# Mutating a minibinder against serine/threonine protein phosphatase 1

The target is serine/threonine protein phosphatase 1 from Enterobacterales.

Target sequence: MRAVRGNHEQMALDALASSQPMLWFMNGGDWLTRLTAEQTVQAEMLFTLCQRLPWILEIRCRHNTHVIAHADYPSPIYQWQKKVDLHQVLWSRERLMKKSGGIIGADHFWFGHTPLRRRMDFDNVHYIDTGAVFGGQLTLAQIQ

Starting binder sequence: MSKREEILRIIELAQFIAAENGTVEVRAILLDGEQWYIRVDPERHGDGTVDFTVYVRKEPPNN

Folding the sequences together gives this model.
């Protein structure tokens, strides 16, 4: 599939010109490396979802299962039907502040909400809201 | 963002991932507590285009 790549490269250039926070996710602050158009569009979609999320989003791909939530997941064990405190999903900083380990039940967890100077990763947990508020560096792993 | 816009954005992300990775399944809990299921099946053609079959449904509440 190559028709998508051409359009996505132009979309990435347009996003750079518009000063989108997505660029801070992919390249970090004042440093910009052109990603493929696909990576830029994926990162923009993830950033938009992080800012305006459903409470929890589970994405099952061929190789991995990813979970995205606004701020955190308030358990060391993730299960889709498990009842959890949704206030903590939206607002918790506890796992981040304790630098706790990962979460069992999916391959990767992606959280935003708490602005950081750089992306922080603890086992399979990734806090990705970094650059726009503090002028710091943003990075984002490609979901596959 | 309206609920329709949220669902459409999730579909777009799923299609983007599926184009490179094969079938993608997404389950979402929205801000109003509704649960949604989305599945995207890609089909790549010889001319390089990709068609998507998209299944979307609202799931019953988690009890």

Every complex here is a computed model, and every binding outcome is a prediction drawn from it, not a measurement.

1. The first round makes I10→Y/I17→W in the binder's helix, and predicted affinity falls. I10 rests against target L57, whereas tyrosine only grazes target L49, R52 and P54. W17 keeps target I143 but trades I59 for M45 and C61. The binder shifts, perhaps to accommodate the larger rings, and the starting design stays.

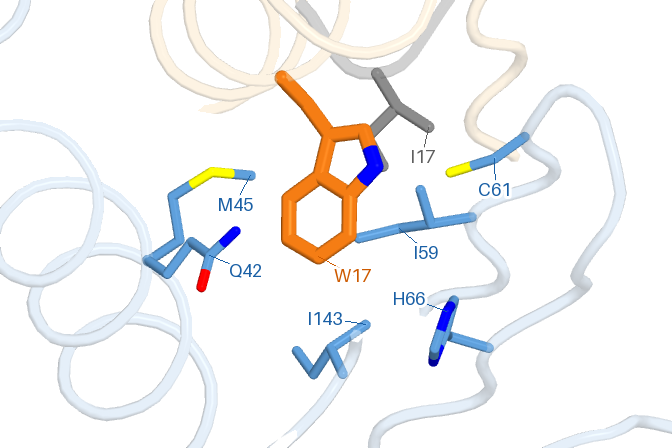
I17→W, with the old side chain in gray, the new one in orange and target residues, including M45, I59, C61 and I143, in blue. These views use one predicted model apiece and draw its polar contacts as dashes; the text goes by what most predictions agree on, which may be fewer bonds.

2. L13→K/L31→A comes out behind the starting design in the prediction. On the helix, K13 keeps target L49 but loses M45, while A31, in a loop, still touches target W55. Adding a charge and trimming a side chain could each weaken hydrophobic packing.

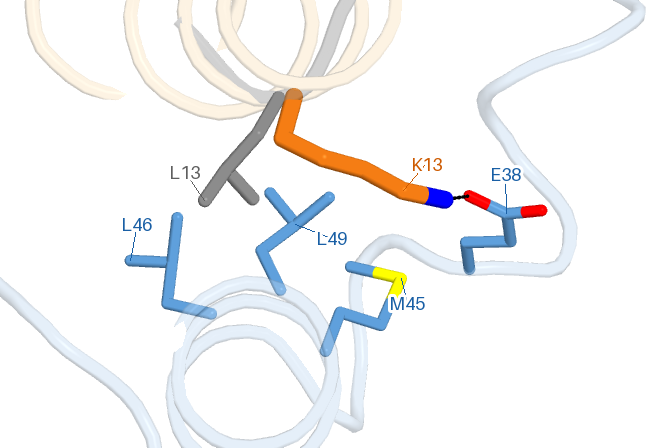
L13→K near target M45, L46 and L49, with the old binder laid onto the new pose.

3. N21→F/I29→F is a better predicted binder. On the helix, F21 adds target R62 to the existing Q144 contact. On the first strand, F29 lets go of target W55 but keeps I56 and W80, including the backbone hydrogen bond to I56. The binder resettles, with its E6 and I7 reaching target W55 and its L31 lying against target P54, L86 and L90. Either ring could be responsible, and both are carried forward.

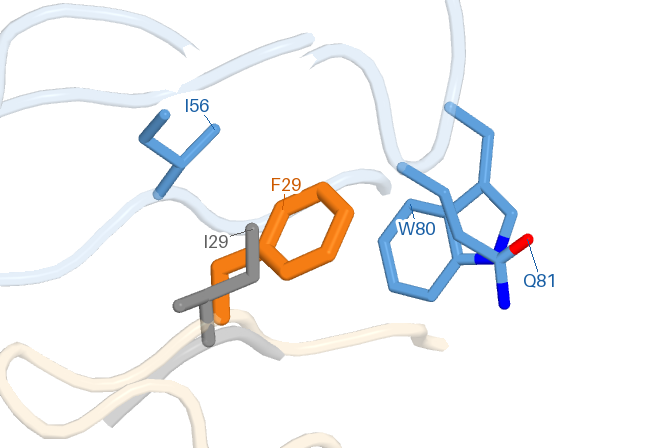
I29→F beside target I56, W80 and Q81, with the binders overlaid.

4. R9→M/L31→Q scores far below the best design so far in the prediction. The helix's R9 lies along target L46 and L49, but methionine finds no lasting partner. Q31 leaves target P54, L86 and L90 to touch W55 and hydrogen-bond to the L53 backbone. That bond may be poor compensation for leucine's nonpolar contacts.

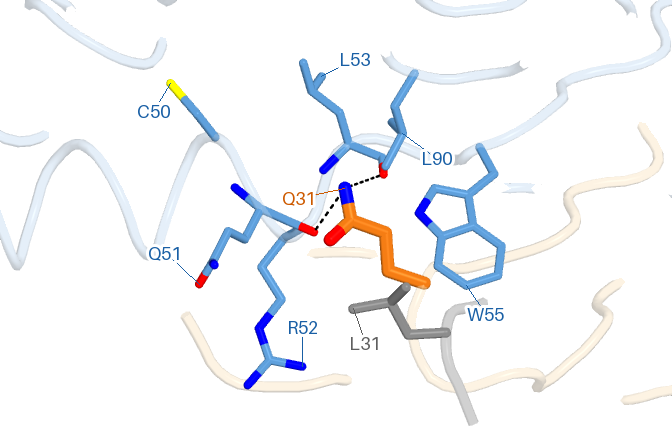
L31→Q near target L53, W55 and L90, with the binders overlaid.

5. With D51→E/N62→D, predicted affinity falls sharply. D51, on the binder's third strand, only brushes target M26, N27 and G28, and E51 makes no stable contact. In the binder's tail, D62 sits against target Q81, which asparagine merely skims. The pose moves, but these small local changes do not explain so large a loss.

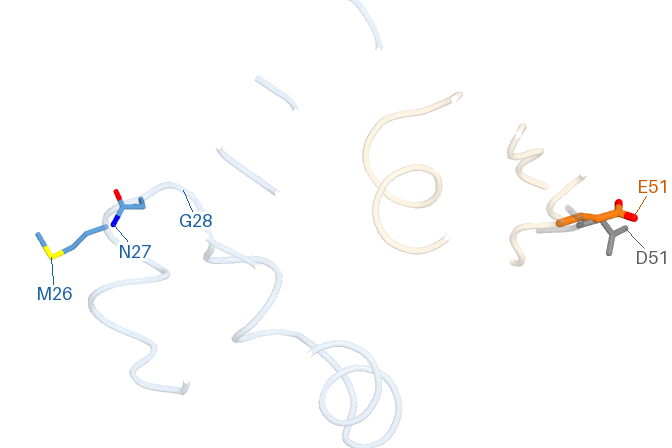
D51→E near target M26, N27 and G28.

6. G33→K/R57→H comes out ahead in the prediction. Position 33, on the binder's second strand, has no lasting target contact before or after, and H57, on the third, gives up arginine's contact with target P21. The benefit may be indirect: the binder shifts, and its E20 gains hydrogen bonds to target T33 and the R34 backbone. Both mutations join the best design so far.

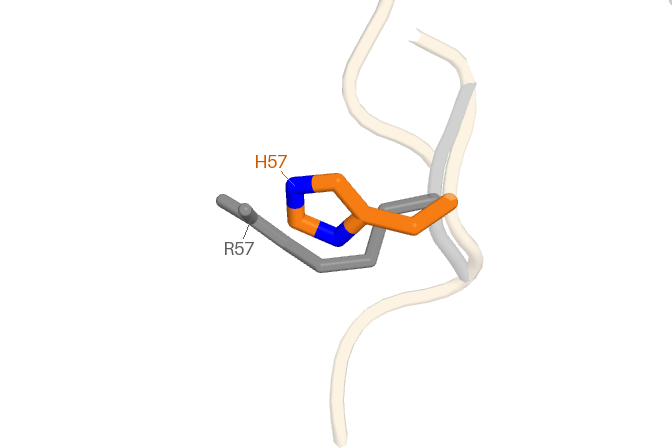
R57→H with the binders overlaid and no target residue close enough to draw.

7. E12→R/L31→Q is predicted to be strongly deleterious. Reversing the charge at helix position 12 removes its contact with target L46. Q31 again abandons target P54, L86 and L90, this time bonding to the backbone of R52 and L53. Two large losses now share this glutamine, which casts suspicion on it without isolating it.

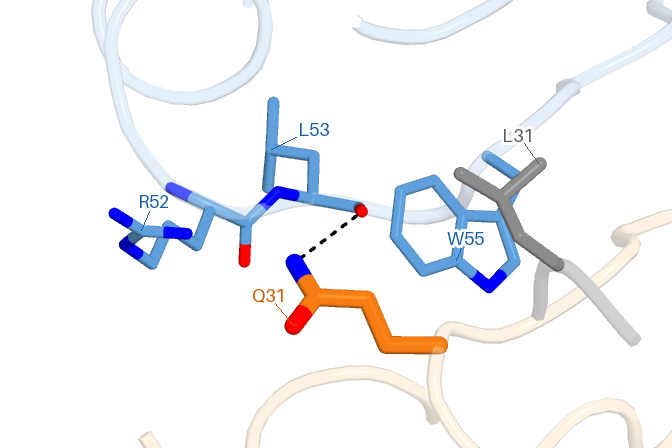
L31→Q beside target R52, L53 and W55, with the binders overlaid.

8. R9→M/Q35→Y is predicted to be about neutral and is not kept. M9 holds target L49 and swaps L46 for L53. On the second strand, Y35 loses glutamine's hydrogen bond to target Q81 but lies against both Q81 and W80. These trades may balance, and the apparent tolerance of M9 points further toward Q31 as the problem in round 4.

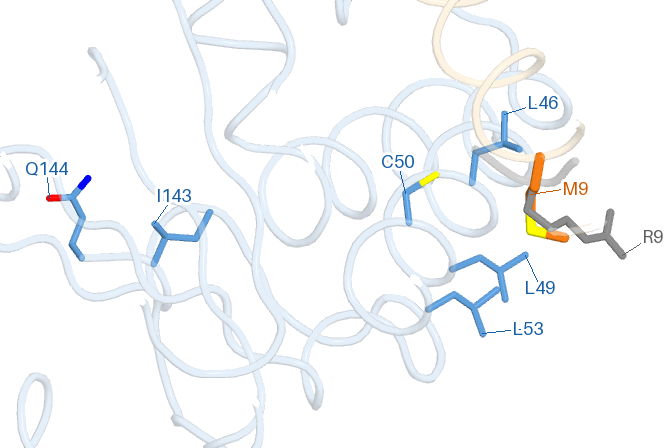
R9→M among target L46, L49, C50 and L53.

9. E20→D/A28→E is a far poorer predicted binder. The helix's E20 nestles against target loop residues L32, T33 and R34, hydrogen-bonding to the last two. Aspartate, one carbon shorter, may lack the reach, and it makes only a backbone hydrogen bond to target R62. On the first strand, E28 exchanges target W55 for L57, placing a charge against a nonpolar side chain.

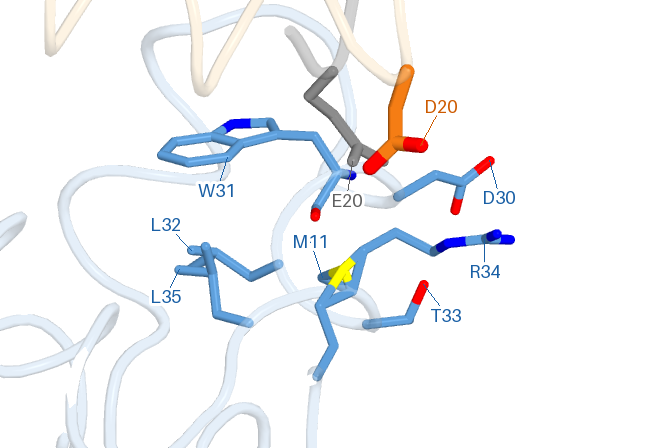
E20→D near target L32, T33, R34 and L35.

10. I10→F/R27→F comes out far behind in the prediction. I10 fits against target W55 and L57. On the first strand, R27 touches target W80 and holds E58 through both a backbone hydrogen bond and a salt bridge. Phenylalanine cannot form that bridge, but the variant cannot be placed reliably, so its contacts are unknown.

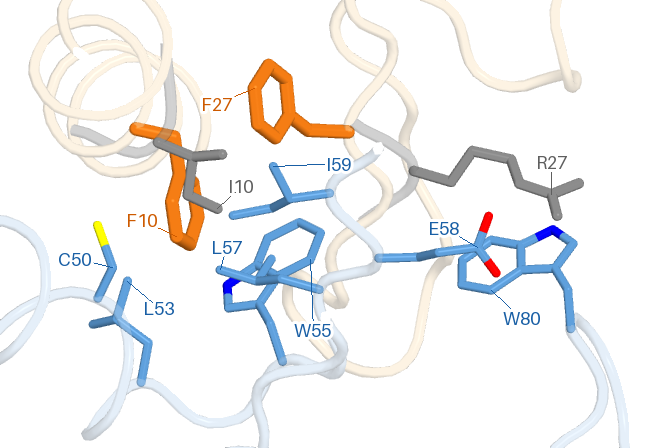
I10→F/R27→F laid onto the earlier pose, near target W55, L57, E58 and W80.

11. Predicted affinity falls steeply with I17→W/V26→M. W17 keeps target I59 and C61 and exchanges L23 for F47, while M26, on the first strand, touches target I59 as valine does. The binder's M1 and R9 both lose target L49. Two larger side chains meeting at target I59 may push the helix out of place.

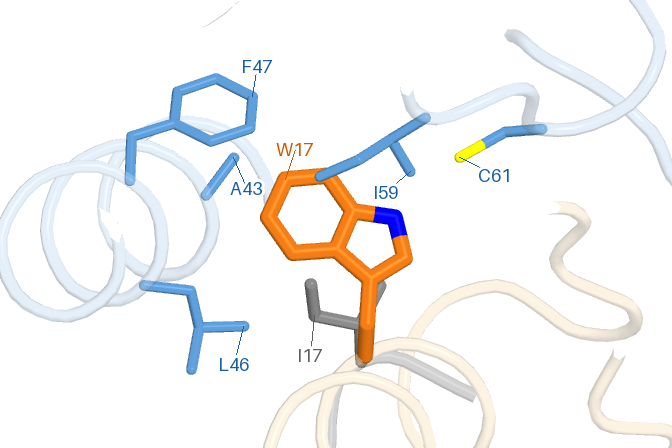
I17→W near target F47, I59 and C61, with the binders overlaid.

12. W36→M/R44→H, both on the binder's second strand, scores far below the best design so far in the prediction. M36 reaches target W55, where tryptophan has no regular target contact. H44 withdraws from target R34, removing a like-charge pairing but also some packing. The contacts leave the loss largely unexplained, though W36 might support the binder's own fold.

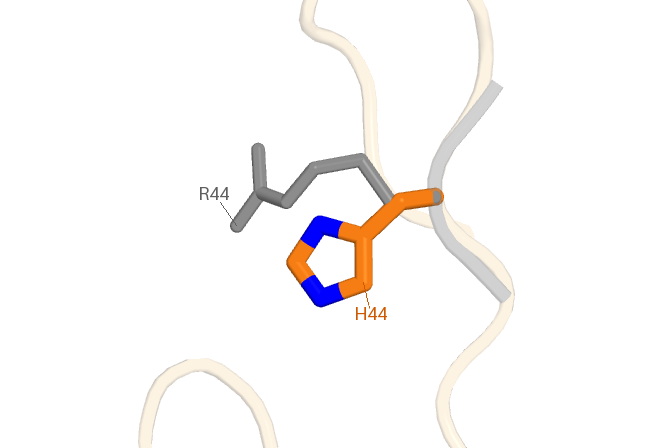
R44→H with the binders overlaid and no target residue close enough to draw.

13. E6→H/F21→Y is predicted to be highly deleterious. Early in the helix, H6 keeps target L53 but loses glutamate's packing and hydrogen bond with W55. F21 is by now surrounded by target M26, N27, L32, C61 and R62, whereas tyrosine has only C61 and a backbone hydrogen bond to R62. Its added hydroxyl may fit that pocket poorly.

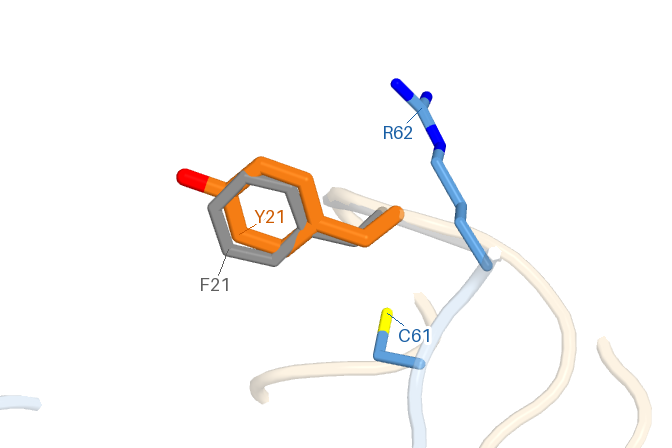
F21→Y beside target C61 and R62, with the binders overlaid.

14. L13→V/F21→D makes a much poorer predicted binder. L13 touches target L46, F47 and C50, but the shorter valine reaches only L49. D21 leaves phenylalanine's pocket, touching target Q144 and making a backbone hydrogen bond to R62. The binder adopts a different pose, plausibly because two hydrophobic anchors weaken at once.

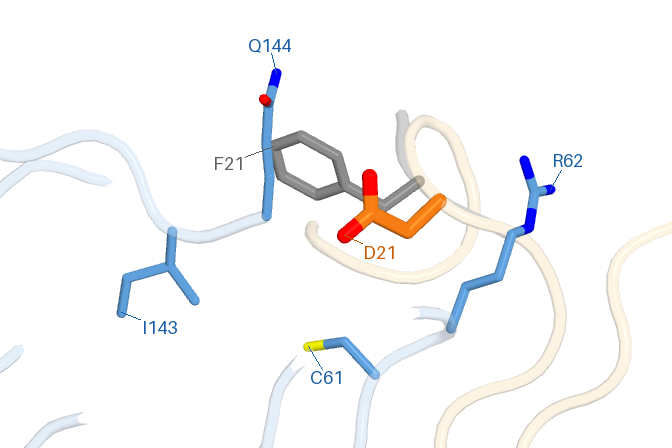
F21→D near target C61, R62 and Q144, with the binders overlaid.

15. With R9→E/L31→S, predicted affinity falls a long way. E9 forms a salt bridge with target R52 in place of arginine's packing along L46 and L49. S31 touches target W55 rather than P54, L86 and L90. As with glutamine, a polar residue at binder position 31 accompanies a large loss, which the new salt bridge does not prevent.

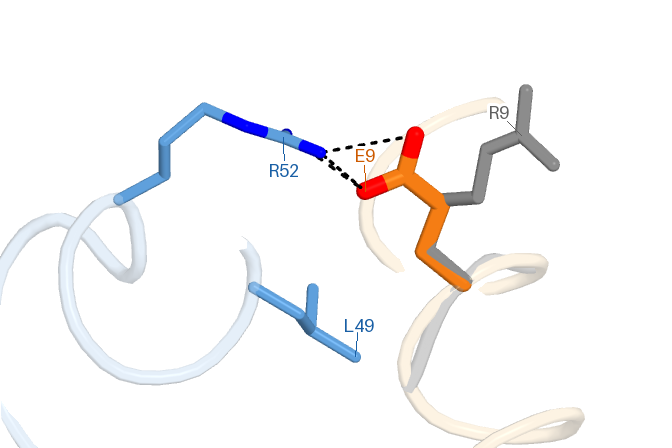
R9→E beside target L49 and R52, with the binders overlaid.

16. E6→F/L13→Y comes out far behind in the prediction. F6 lies against target W55 and L57 but cannot make glutamate's hydrogen bond. Y13 leaves target L46, F47 and C50 and only skims G135, G136 and L140, suggesting that it is too bulky for leucine's place.

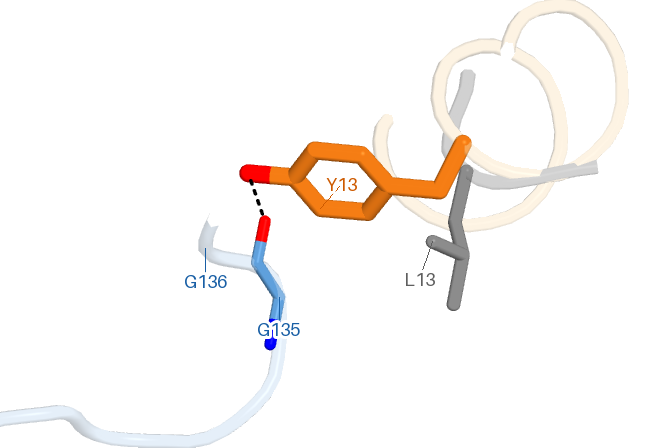
L13→Y near target G135 and G136, with the binders overlaid.

The best design overall comes from round 6, carries N21→F/I29→F/G33→K/R57→H, and is a far better predicted binder than the start, with a confidently modelled interface.

Final sequence: MSKREEILRIIELAQFIAAEFGTVEVRAFLLDKEQWYIRVDPERHGDGTVDFTVYVHKEPPNN

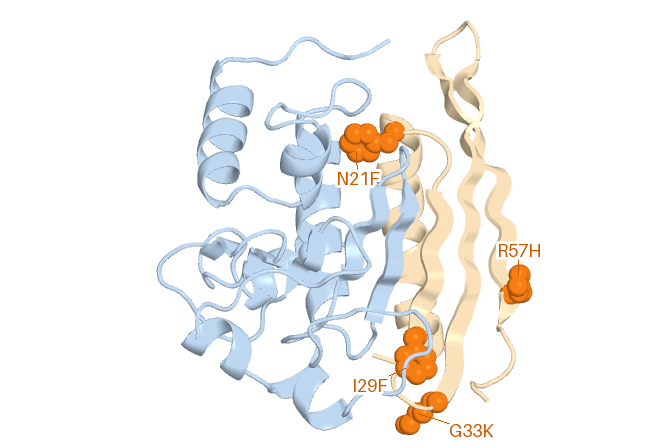
The final complex, with the target in pale blue, the binder in pale orange and the mutated side chains as orange spheres.

Against this target, the predictions favor a binder that pairs a strand with the target's own and lays a largely hydrophobic helix face alongside. Binder E25, R27 and F29 make backbone hydrogen bonds to target R60, E58 and I56, with R27 adding a salt bridge and F29 meeting target W80. The helix does best with medium aliphatic side chains at 10, 13 and 17, phenylalanine at 21, and glutamates at 6 and 20 to hydrogen-bond with target W55 and the T33–R34 loop. Binder position 31 favors leucine against target P54, L86 and L90.

Because the mutations come in pairs, each single-site preference is an inference. With that caution, the predictions argue against aromatic rings at binder positions 10, 13 and 17, small or polar residues at 31, polar groups at 21 and a shorter acid at 20. They also disfavor giving up established hydrophobic packing for a new hydrogen bond or salt bridge.